Design review of a nanobody against the plasmid pRiA4b Orf3-like domain-containing protein

The starting design is a 117-residue nanobody that sits across several loops and the adjoining strands of its target, the plasmid pRiA4b Orf3-like domain-containing protein. All structures and binding effects described here are computed, not measured.

The target sequence is: MSLNTTAVRIKVSLKDVKPEVMRRLVVPVTLRLDRLHLTLQAAFGWTNSHLFEFFAGEVRWGIPDPDGDFGPQPIDARKARLSDIVQETGAKTIHYLYDFGDSWDHVIKLEKWFDNTTTEGLPLLLEAAGRCPPEDVGGAPGYAEYLDAIGDPAHPEHHHMRLWGPERFDPNVVDWTALEAAVNALSGGWKPRRRSTRLT

The starting design is: QLQLVESGGGLVQAGGSLRLSCTASGSASVMGWFRQGPGKEREFVASILWRIGRTYYVDSVKGRFTISRDNAKNTLYLQMNSLKSEDTAVYYCAALTSSKTPRYDHWGKGTRVTVSS

Folding the sequences together gives this model.
Amino acid sequence: MSLNTTAVRIKVSLKDVKPEVMRRLVVPVTLRLDRLHLTLQAAFGWTNSHLFEFFAGEVRWGIPDPDGDFGPQPIDARKARLSDIVQETGAKTIHYLYDFGDSWDHVIKLEKWFDNTTTEGLPLLLEAAGRCPPEDVGGAPGYAEYLDAIGDPAHPEHHHMRLWGPERFDPNVVDWTALEAAVNALSGGWKPRRRSTRLT
Amino acid sequence: QLQLVESGGGLVQAGGSLRLSCTASGSASVMGWFRQGPGKEREFVASILWRIGRTYYVDSVKGRFTISRDNAKNTLYLQMNSLKSEDTAVYYCAALTSSKTPRYDHWGKGTRVTVSS
């Protein structure tokens, strides 16, 4: 990454999930990690209802909670940027862990760097494959069991799992329009503005 | 109700080693070890994400202690090497069964570790 780098194309895939669940985006290299979290939530279709952390090797970024039971605190994701991970670790692969119980590991590959380009309109969703697993399905192993159950009328859990999960869940169908709109709403909301006052 | 049973505590010389075990009666999302020394608050020692095996340690034990798990036996381990007198404590096994809160919701009764000089 050079001093003039402004954006990066990333490929993000759920580890150990079949069929493949993948998103490709362009994001500013200066995007704060708490905003990258929200970007990935939107791009996958997660509900932002669980804790998260980014990690590269032994270094971790997340939301510190000194009053909780968690022990060592991560670097504050609200004060760190994607470029900071690359500069501090040299990593070509970053992990985004969502839900410490289900342990959804999103493997982030840094594909292409852009120098001297505008970050207006970023983050931008470029590509999507595979429907995001349901929240609370039990991580990658639970999702495999869920798919087996809903896909086989003879499975002992067939009826139960079809009632538990989303109506007509199809792992190969992506609602591109919904995901693209969700990501675009974030990039629109993060532009410098002079006209809005937030109500409190 | 999930039950957690610790074992392996005892008296050990400084510089020695000890292995703690914790058997769980059911599934947990995260399991960990805490300790409480004399006159001190309970403190985090180590934890492991059960599904993927990612581990976390307090700085004071890093390189000396190793947390691990055996999925088939529903058993959590803590291998403690190069023990120091400040490691003297009651060690508690803990489990987080709800992925929606940042708090361990099941606790063992503890096993005492005494490190003598």
């Amino acid at each position: 990454m050079s001093l003039n780098t402004t954006a990066v194309r990333i490929k993000v895939s759920l580890k150990d999930v079949k069929p493949e669940v993948m998103r490709r985006l362009v994001v500013p290299v200066t995007l704060r990690l708490d905003r990258l979290h929200l970007t990935l939530q939107a791009a996958f279709g997660w509900t932002n209802s669980h804790l998260f952390e980014f990690f590269a090797g032994e270094v971790r970024w997340g939301i510190p909670d000194p009053d909780g039971d968690f022990g060592p605190q991560p670097i504050d994701a609200r004060k760190a940027r994607l470029s900071d991970i690359v500069q501090e670790t040299g990593a070509k692969t970053i992990h985004y862990l969502y839900d410490f119980g289900d342990s959804w590991d999103h493997v982030i590959k840094l594909e292409k760097w852009f120098d001297n380009t505008t970050t207006e309109g970023l983050p931008l969703l470029l590509e999507a494959a595979g429907r995001c697993p349901p929240e609370d399905v039990g991580g990658a192993p639970g999702y495999a069991e869920y798919l087996d159950a809903i896909g086989d009328p003879a499975h002992p859990e067939h009826h139960h799992m079809r009632l538990w999960g989303p109506e007509r869940f199809d792992p190969n169908v992506v609602d591109w329009t919904a995901l693209e709109a969700a990501v675009n709403a974030l990039s629109g909301g993060w532009k410098p503005r002079r006209r809005s006052t937030r109500l409190t | 109700q999930l039950q957690l049973v610790e074992s392996g505590g005892g008296l050990v010389q400084a510089g020695g080693s000890l292995r703690l075990s914790c058997t769980a009666s059911g599934s947990a999302s995260v399991m960990g070890w805490f300790r409480q020394g004399p006159g001190k608050e309970r403190e985090f020692v180590a934890s492991i994400l059960w599904r993927i095996g990612r581990t976390y340690y307090v700085d004071s034990v890093k390189g000396r202690f190793t947390i691990s798990r055996d999925n088939a036996k529903n058993t959590l381990y803590l291998q403690m090497n190069s023990l120091k007198s400040e490691d003297t404590a009651v060690y508690y096994c803990a489990a987080l069964t709800s992925s929606k809160t940042p708090r361990y919701d099941h606790w063992g009764k503890g096993t005492r570790v005494t490190v003598s000089s």

Numbering runs sequentially along each chain, with no antibody scheme. On the target's strands, binder Arg54 forms a salt bridge with Glu53 and lies against Phe55, close to the like charge of Arg60. Binder Tyr56 hydrogen-bonds to the same glutamate and leans on the same arginine, while binder Lys62 pairs with target Glu58.

The target loop from Asp69 to Pro72 meets binder Phe34, Phe44, Pro102 and Tyr104. Binder Arg51 and Ile52 reach the target loop from Gly101 to Ser103, and binder Ser99 and Lys100 sit by target His50. Each trial is made on, and compared with, the best design so far, called the reference.

Should glycine be put in place of the binder's Ala28 and tyrosine in place of its Pro102, recognition of the target is predicted to improve. Position 28 has no lasting contact either way. Tyr102 keeps the proline's contacts with target Leu51 and Phe70 and also reaches target Phe100, while binder Lys100 leaves target His50. An aromatic ring plausibly suits this hydrophobic cluster, but the trial does not separate the two mutations. Both enter the reference.

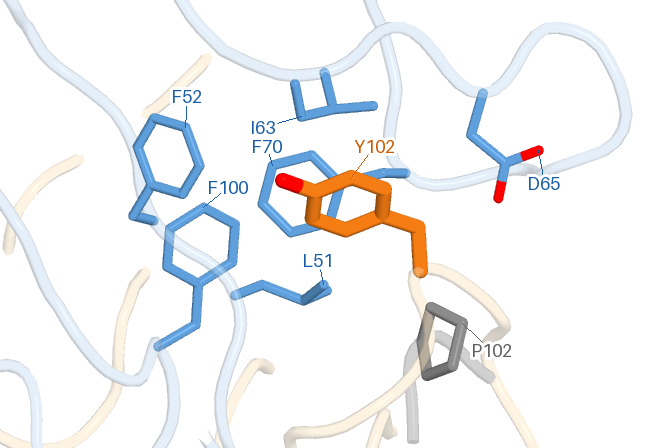
Tyrosine in place of binder Pro102 near target Leu51, Phe70 and Phe100, with the old side chain gray, the new one orange and target residues blue. In every panel, a dashed line is a polar contact in that particular model; the description keeps to bonds found in a majority of the models.

The mutation to threonine in place of binder Ser99 leaves predicted affinity about the same. The serine only grazes target His50, whereas the threonine hydrogen-bonds to it. That bond brings no evident advantage, and the reference keeps serine.

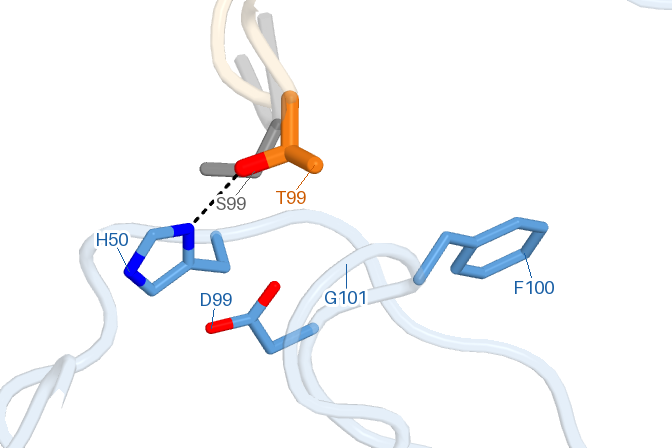
Threonine in place of binder Ser99, with target His50, Asp99, Phe100 and Gly101.

With methionine in place of the binder's Leu96 and glutamine in place of its Asp105, modelled binding appears enhanced. Methionine rests on target Phe70 as leucine did, and position 105 stays out of regular contact. Binder Val30 moves from target Phe70 to Phe100, binder Ser99 gains a hydrogen bond to target Asp99 and contact with Phe100, and binder Lys62 loses its salt bridge. Repacking may help, as may removing a negative charge from a binder facing an acidic site. Both mutations are carried forward.

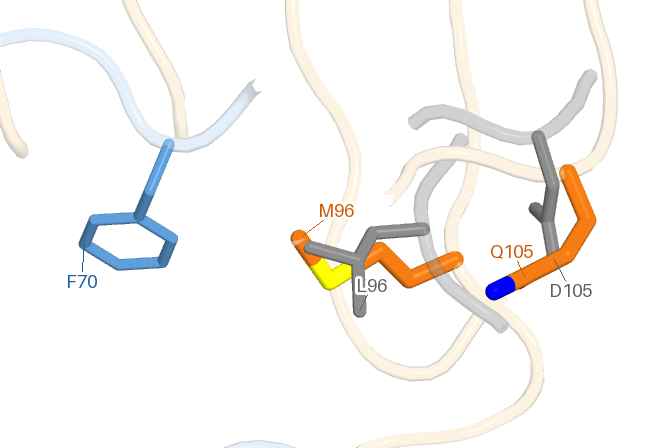
Methionine in place of binder Leu96 and glutamine in place of binder Asp105, with target Phe70.

Should threonine be put in place of Ser99 in this new reference, recognition is expected to improve. The serine here hydrogen-bonds to target His50 and Asp99 and touches Phe100. Threonine gives up the histidine, keeps the other two, and fits against target Gly101 with a hydrogen bond to its backbone. The same mutation was neutral earlier, which suggests that its value depends on how the surrounding loop is seated. Thr99 joins the reference.

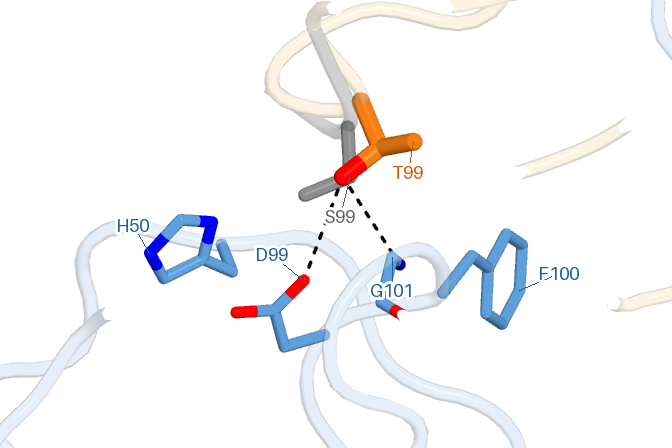
Threonine in place of binder Ser99, among target His50, Asp99, Phe100 and Gly101.

The double mutation to serine in place of both binder Thr99 and Tyr102 spares predicted affinity. Ser99 bonds to target His50 and Asp99 but lacks the threonine's packing. Ser102 loses target Leu51 and Phe100, keeps Phe70 and a backbone-to-backbone bond with Asp69, and gains a hydrogen bond to Asp65. New polar contacts may offset the lost packing, so a ring at 102 does not seem essential. The reference is unchanged.

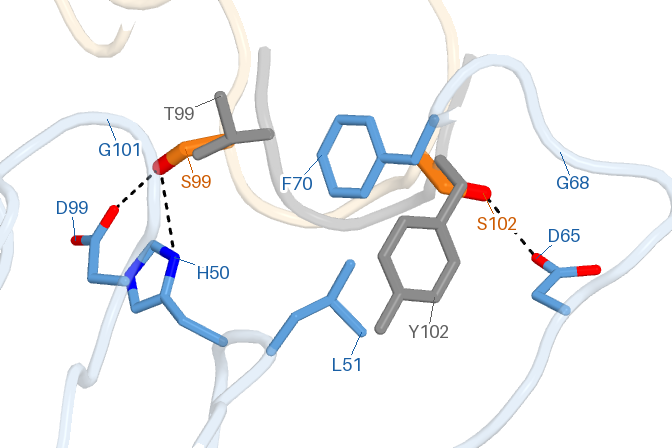
Serine in place of binder Thr99 and Tyr102, with target His50, Leu51, Asp65, Phe70 and Asp99.

With alanine in place of the binder's Tyr56 and histidine in place of its Tyr102, computed binding appears greatly diminished. Alanine loses the hydrogen bond to target Glu53 and the packing against Glu53, Arg60 and Phe70. His102 retains most of the tyrosine's contacts, dropping target Phe100 and adding a bond to Asp65. Position 56 is the likelier cause, though it is not isolated here. Neither mutation is kept.

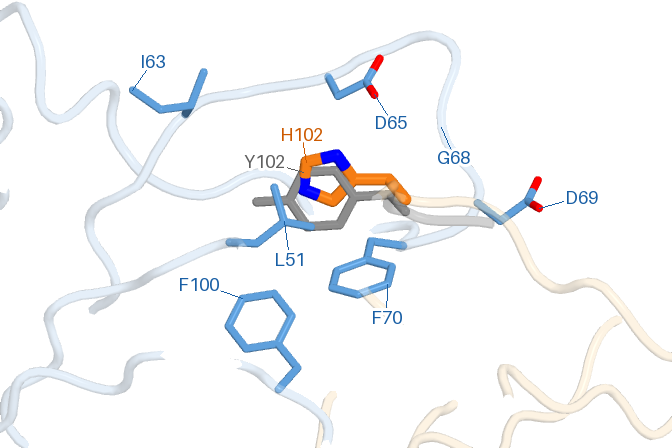
Histidine in place of binder Tyr102, with target Leu51, Asp65, Asp69, Phe70 and Phe100.

Should glutamine stand in place of binder Ile52, predicted recognition will deteriorate. Both side chains touch target Ser103, but binder Leu49, Arg51 and Thr99 lose their packing against target Leu97, Asp102 and Gly101, respectively. The branched, nonpolar isoleucine may hold this region together better than a flexible amide does, and it stays.

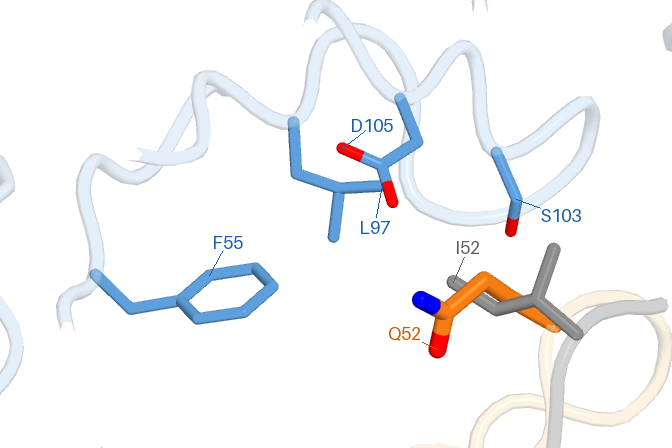
Glutamine in place of binder Ile52, with target Phe55, Leu97, Ser103 and Asp105.

The mutation to histidine in place of binder Tyr104 compromises predicted affinity. Histidine preserves the backbone hydrogen bond and packing with target Asp69 and even adds another bond to it, so the local contacts do not explain the result. The cost may lie farther away, where, among other rearrangements, binder Leu49 leaves target Leu97 and binder Ile52 leaves target Ser103. The reference keeps tyrosine.

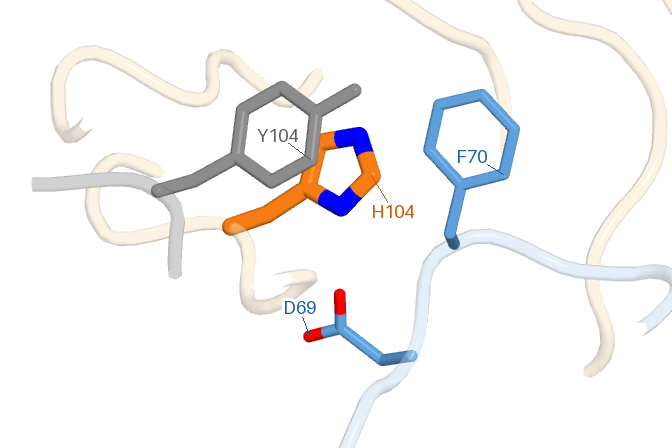
Histidine in place of binder Tyr104, with target Asp69 and Phe70.

With tyrosine in place of the binder's Arg103 and histidine in place of its Tyr104, modelled binding appears sharply diminished. Position 103 exchanges a salt bridge with target Asp65 for packing against target Leu51 and Phe100. His104 lets go of target Asp69, and the nanobody shifts. The drop exceeds that with histidine alone, suggesting that the arginine helps fix the binder's position. Both mutations are dropped.

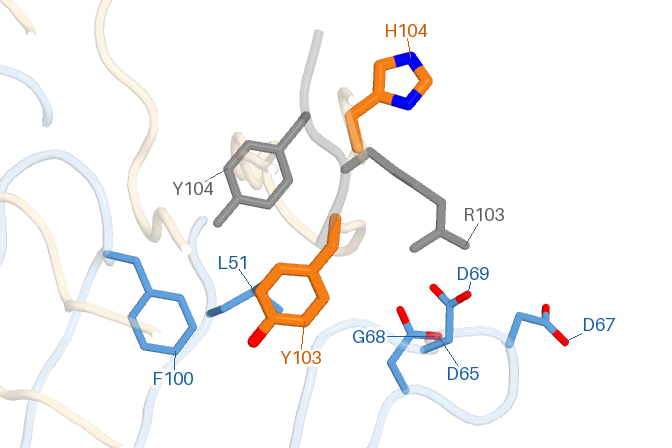
Tyrosine in place of binder Arg103 and histidine in place of binder Tyr104, with target Leu51, Asp65, Asp69 and Phe100.

Should histidine be put in place of the binder's Arg54 and phenylalanine in place of its Tyr56, recognition is predicted to deteriorate severely. Both new rings still lie against the target's strands, but the salt bridge and hydrogen bond these positions made to target Glu53 are gone. Binder Tyr102 picks up a bond to that glutamate, apparently a poor substitute for the charge and hydroxyl together. The reference stands.

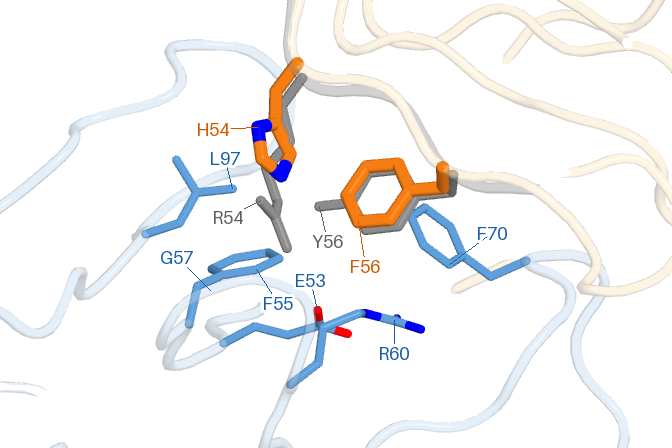
Histidine in place of binder Arg54 and phenylalanine in place of binder Tyr56, with target Glu53, Phe55, Arg60 and Phe70.

The mutation to histidine in place of binder Tyr56 badly compromises computed affinity. Histidine still touches target Arg60 but loses Glu53 and Phe70, and binder Phe34 and Phe44 lose contact with target Asp69 and Phe70, respectively. This trial isolates position 56. A polar ring is not enough, probably because the shorter side chain cannot reach the carboxylate as tyrosine's hydroxyl does. Tyr56 remains.

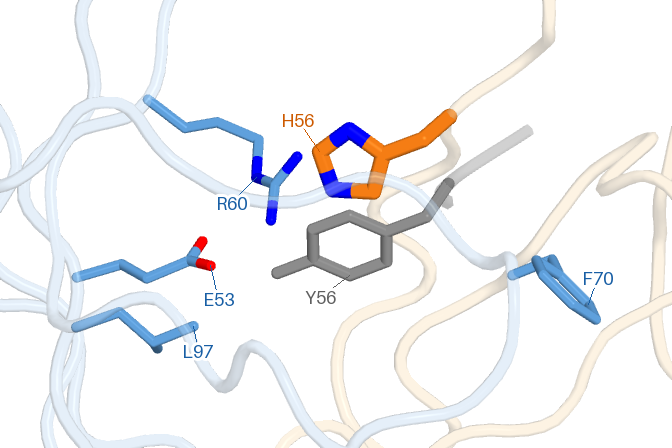
Histidine in place of binder Tyr56, with target Glu53, Arg60, Phe70 and Leu97.

With valine in place of the binder's Ile52 and phenylalanine in place of its Tyr56, predicted binding appears much weaker. Valine maintains contact with target Ser103. Phenylalanine keeps target Arg60 and Phe70 but has no hydroxyl for Glu53, and binder Arg54 loses its salt bridge as well. The two bonds to this glutamate may support each other, although valine could share the blame. Neither mutation is adopted.

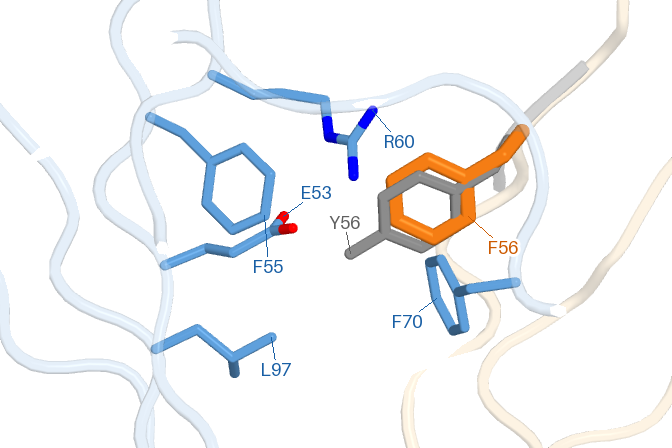
Phenylalanine in place of binder Tyr56, with target Glu53, Phe55, Arg60 and Phe70.

Should isoleucine be put in place of binder Arg51, recognition is expected to improve. The arginine hydrogen-bonds to the backbones of target Gly101 and Gly138, but no longer has the salt bridge to target Asp102 that it made in the starting design. Isoleucine forgoes the hydrogen bonds, stays against target Asp102 and reaches Pro141 in a target helix. A compact nonpolar group may cost less to order and strip of water than a long charged one. Ile51 enters the reference.

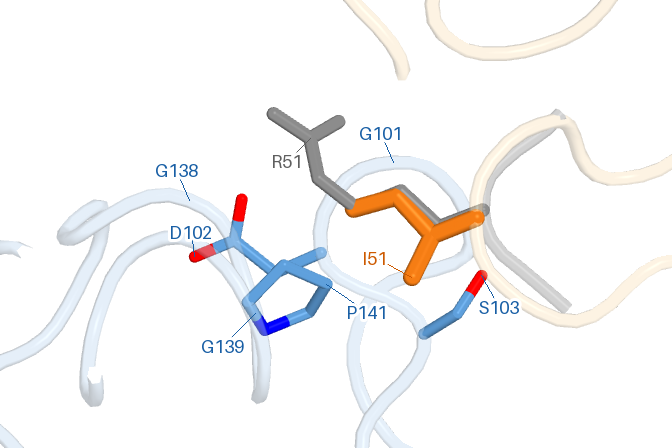
Isoleucine in place of binder Arg51, with target Gly101, Asp102, Gly138 and Pro141.

The mutation to arginine in place of binder Tyr104 lowers predicted affinity. A positive charge might seem suited to target Asp69, yet the arginine loses both the backbone bond and the packing there and finds no stable partner. The nanobody moves, taking its Val30 and Leu49 off target Phe100. The tyrosine seems to help set the binder's orientation, and it is retained.

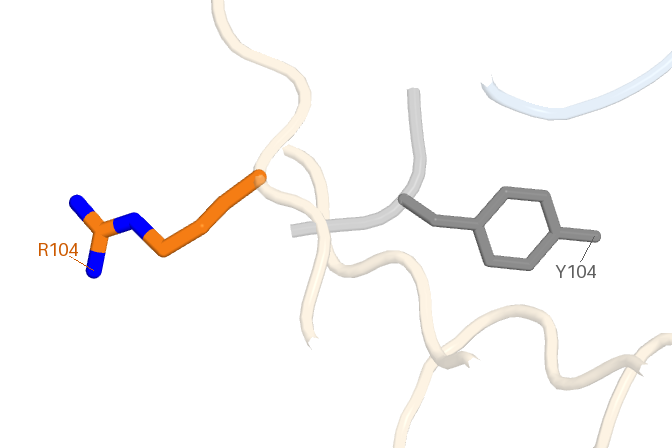
Arginine in place of binder Tyr104, with the old binder laid onto the new pose and no target residue near enough to draw.

With aspartate in place of binder Ile52, modelled binding appears greatly diminished. Contact with target Ser103 survives, but binder Arg54 and Tyr56 both lose their bonds to target Glu53. As with glutamine, a polar group here seems to disturb its neighbours, and a negative charge may be especially unwelcome against this acidic site. The reference keeps isoleucine.

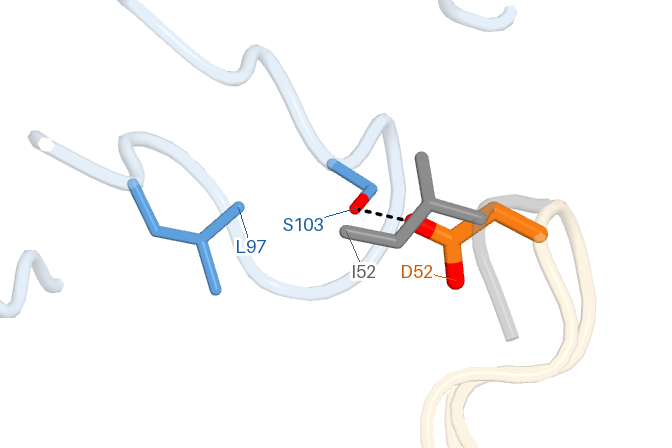
Aspartate in place of binder Ile52, with target Leu97 and Ser103.

Should proline stand in place of binder Arg54, predicted recognition will deteriorate steeply. The complex cannot be modelled reliably, so the new contacts are unknown. Proline cannot replace the salt bridge to target Glu53 and may also distort the binder's backbone. The mutation is discarded.

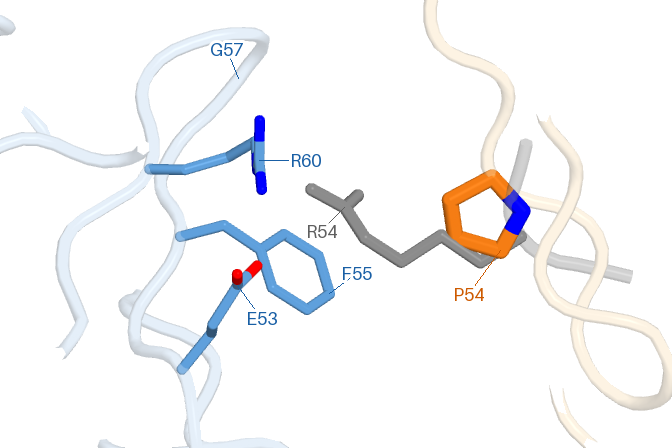
Proline in place of binder Arg54, with target Glu53, Phe55, Gly57 and Arg60.

The double mutation to methionine in place of the binder's Val30 and tryptophan in place of its Tyr56 severely compromises computed affinity. Methionine keeps target Phe100 and adds Phe70. Tryptophan lies on target Arg60 and Phe70 without bonding to Glu53. Binder Arg54 also loses its salt bridge, and binder Thr99 its bond to target Asp99. This resembles the other replacements of Tyr56, though a cost from methionine cannot be excluded. The reference is unchanged.

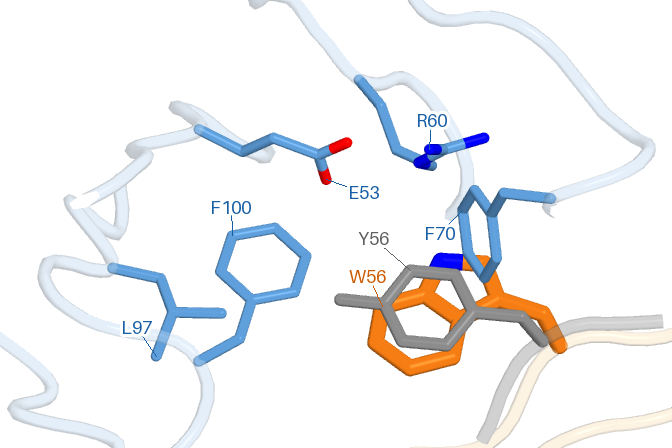
Tryptophan in place of binder Tyr56, with target Glu53, Arg60, Phe70 and Phe100.

With valine in place of the binder's Ile52 and glutamine in place of its Tyr104, predicted binding appears far weaker. Valine again touches target Ser103, but glutamine loses target Asp69, and the nanobody slides so that its Val30 and Leu49 leave target Phe100. The movement echoes that with arginine at 104. Valine is never tested alone, so its share is unknown, and neither mutation is kept.

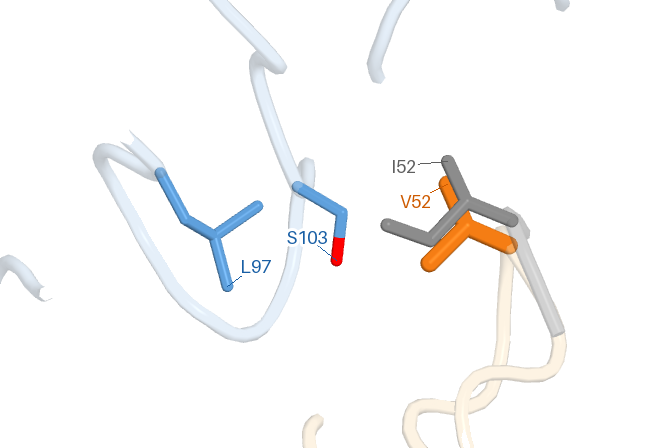
Valine in place of binder Ile52, with target Leu97 and Ser103.

The best design overall differs from the start by Gly28, Ile51, Met96, Thr99, Tyr102 and Gln105. It is predicted to bind far better than the starting design, and its interface is modelled with confidence.

Its sequence is: QLQLVESGGGLVQAGGSLRLSCTASGSGSVMGWFRQGPGKEREFVASILWIIGRTYYVDSVKGRFTISRDNAKNTLYLQMNSLKSEDTAVYYCAAMTSTKTYRYQHWGKGTRVTVSS

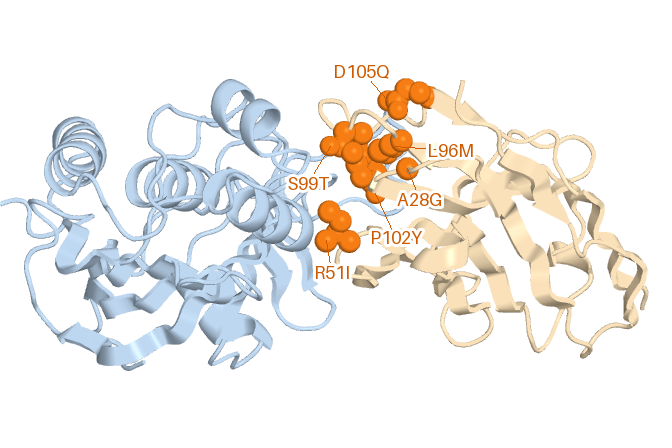
The whole final complex, with the target pale blue, the binder pale orange and the side chains that differ from the start as orange spheres.

The predictions favor, above all, a binder that holds target Glu53 with both an arginine at 54 and a tyrosine at 56. Every variant that replaces either fares much worse, even with another aromatic ring at 56. They also favor binder Arg103 paired with target Asp65 and binder Tyr104 against target Asp69. Binder Phe34 and Phe44 cover the same target loop, though neither is varied.

Along the target's Asp99 to Ser103 loop, the predictions favor nonpolar isoleucines at binder positions 51 and 52 and, with Met96 and Gln105 present, threonine at 99. Binder position 102 looks more permissive: tyrosine covers target Leu51, Phe70 and Phe100, but serine does about as well when paired with serine at 99. The changes to avoid are polar or acidic side chains at 52, proline at 54, replacements of Tyr104, and anything that pulls the binder away from target Glu53.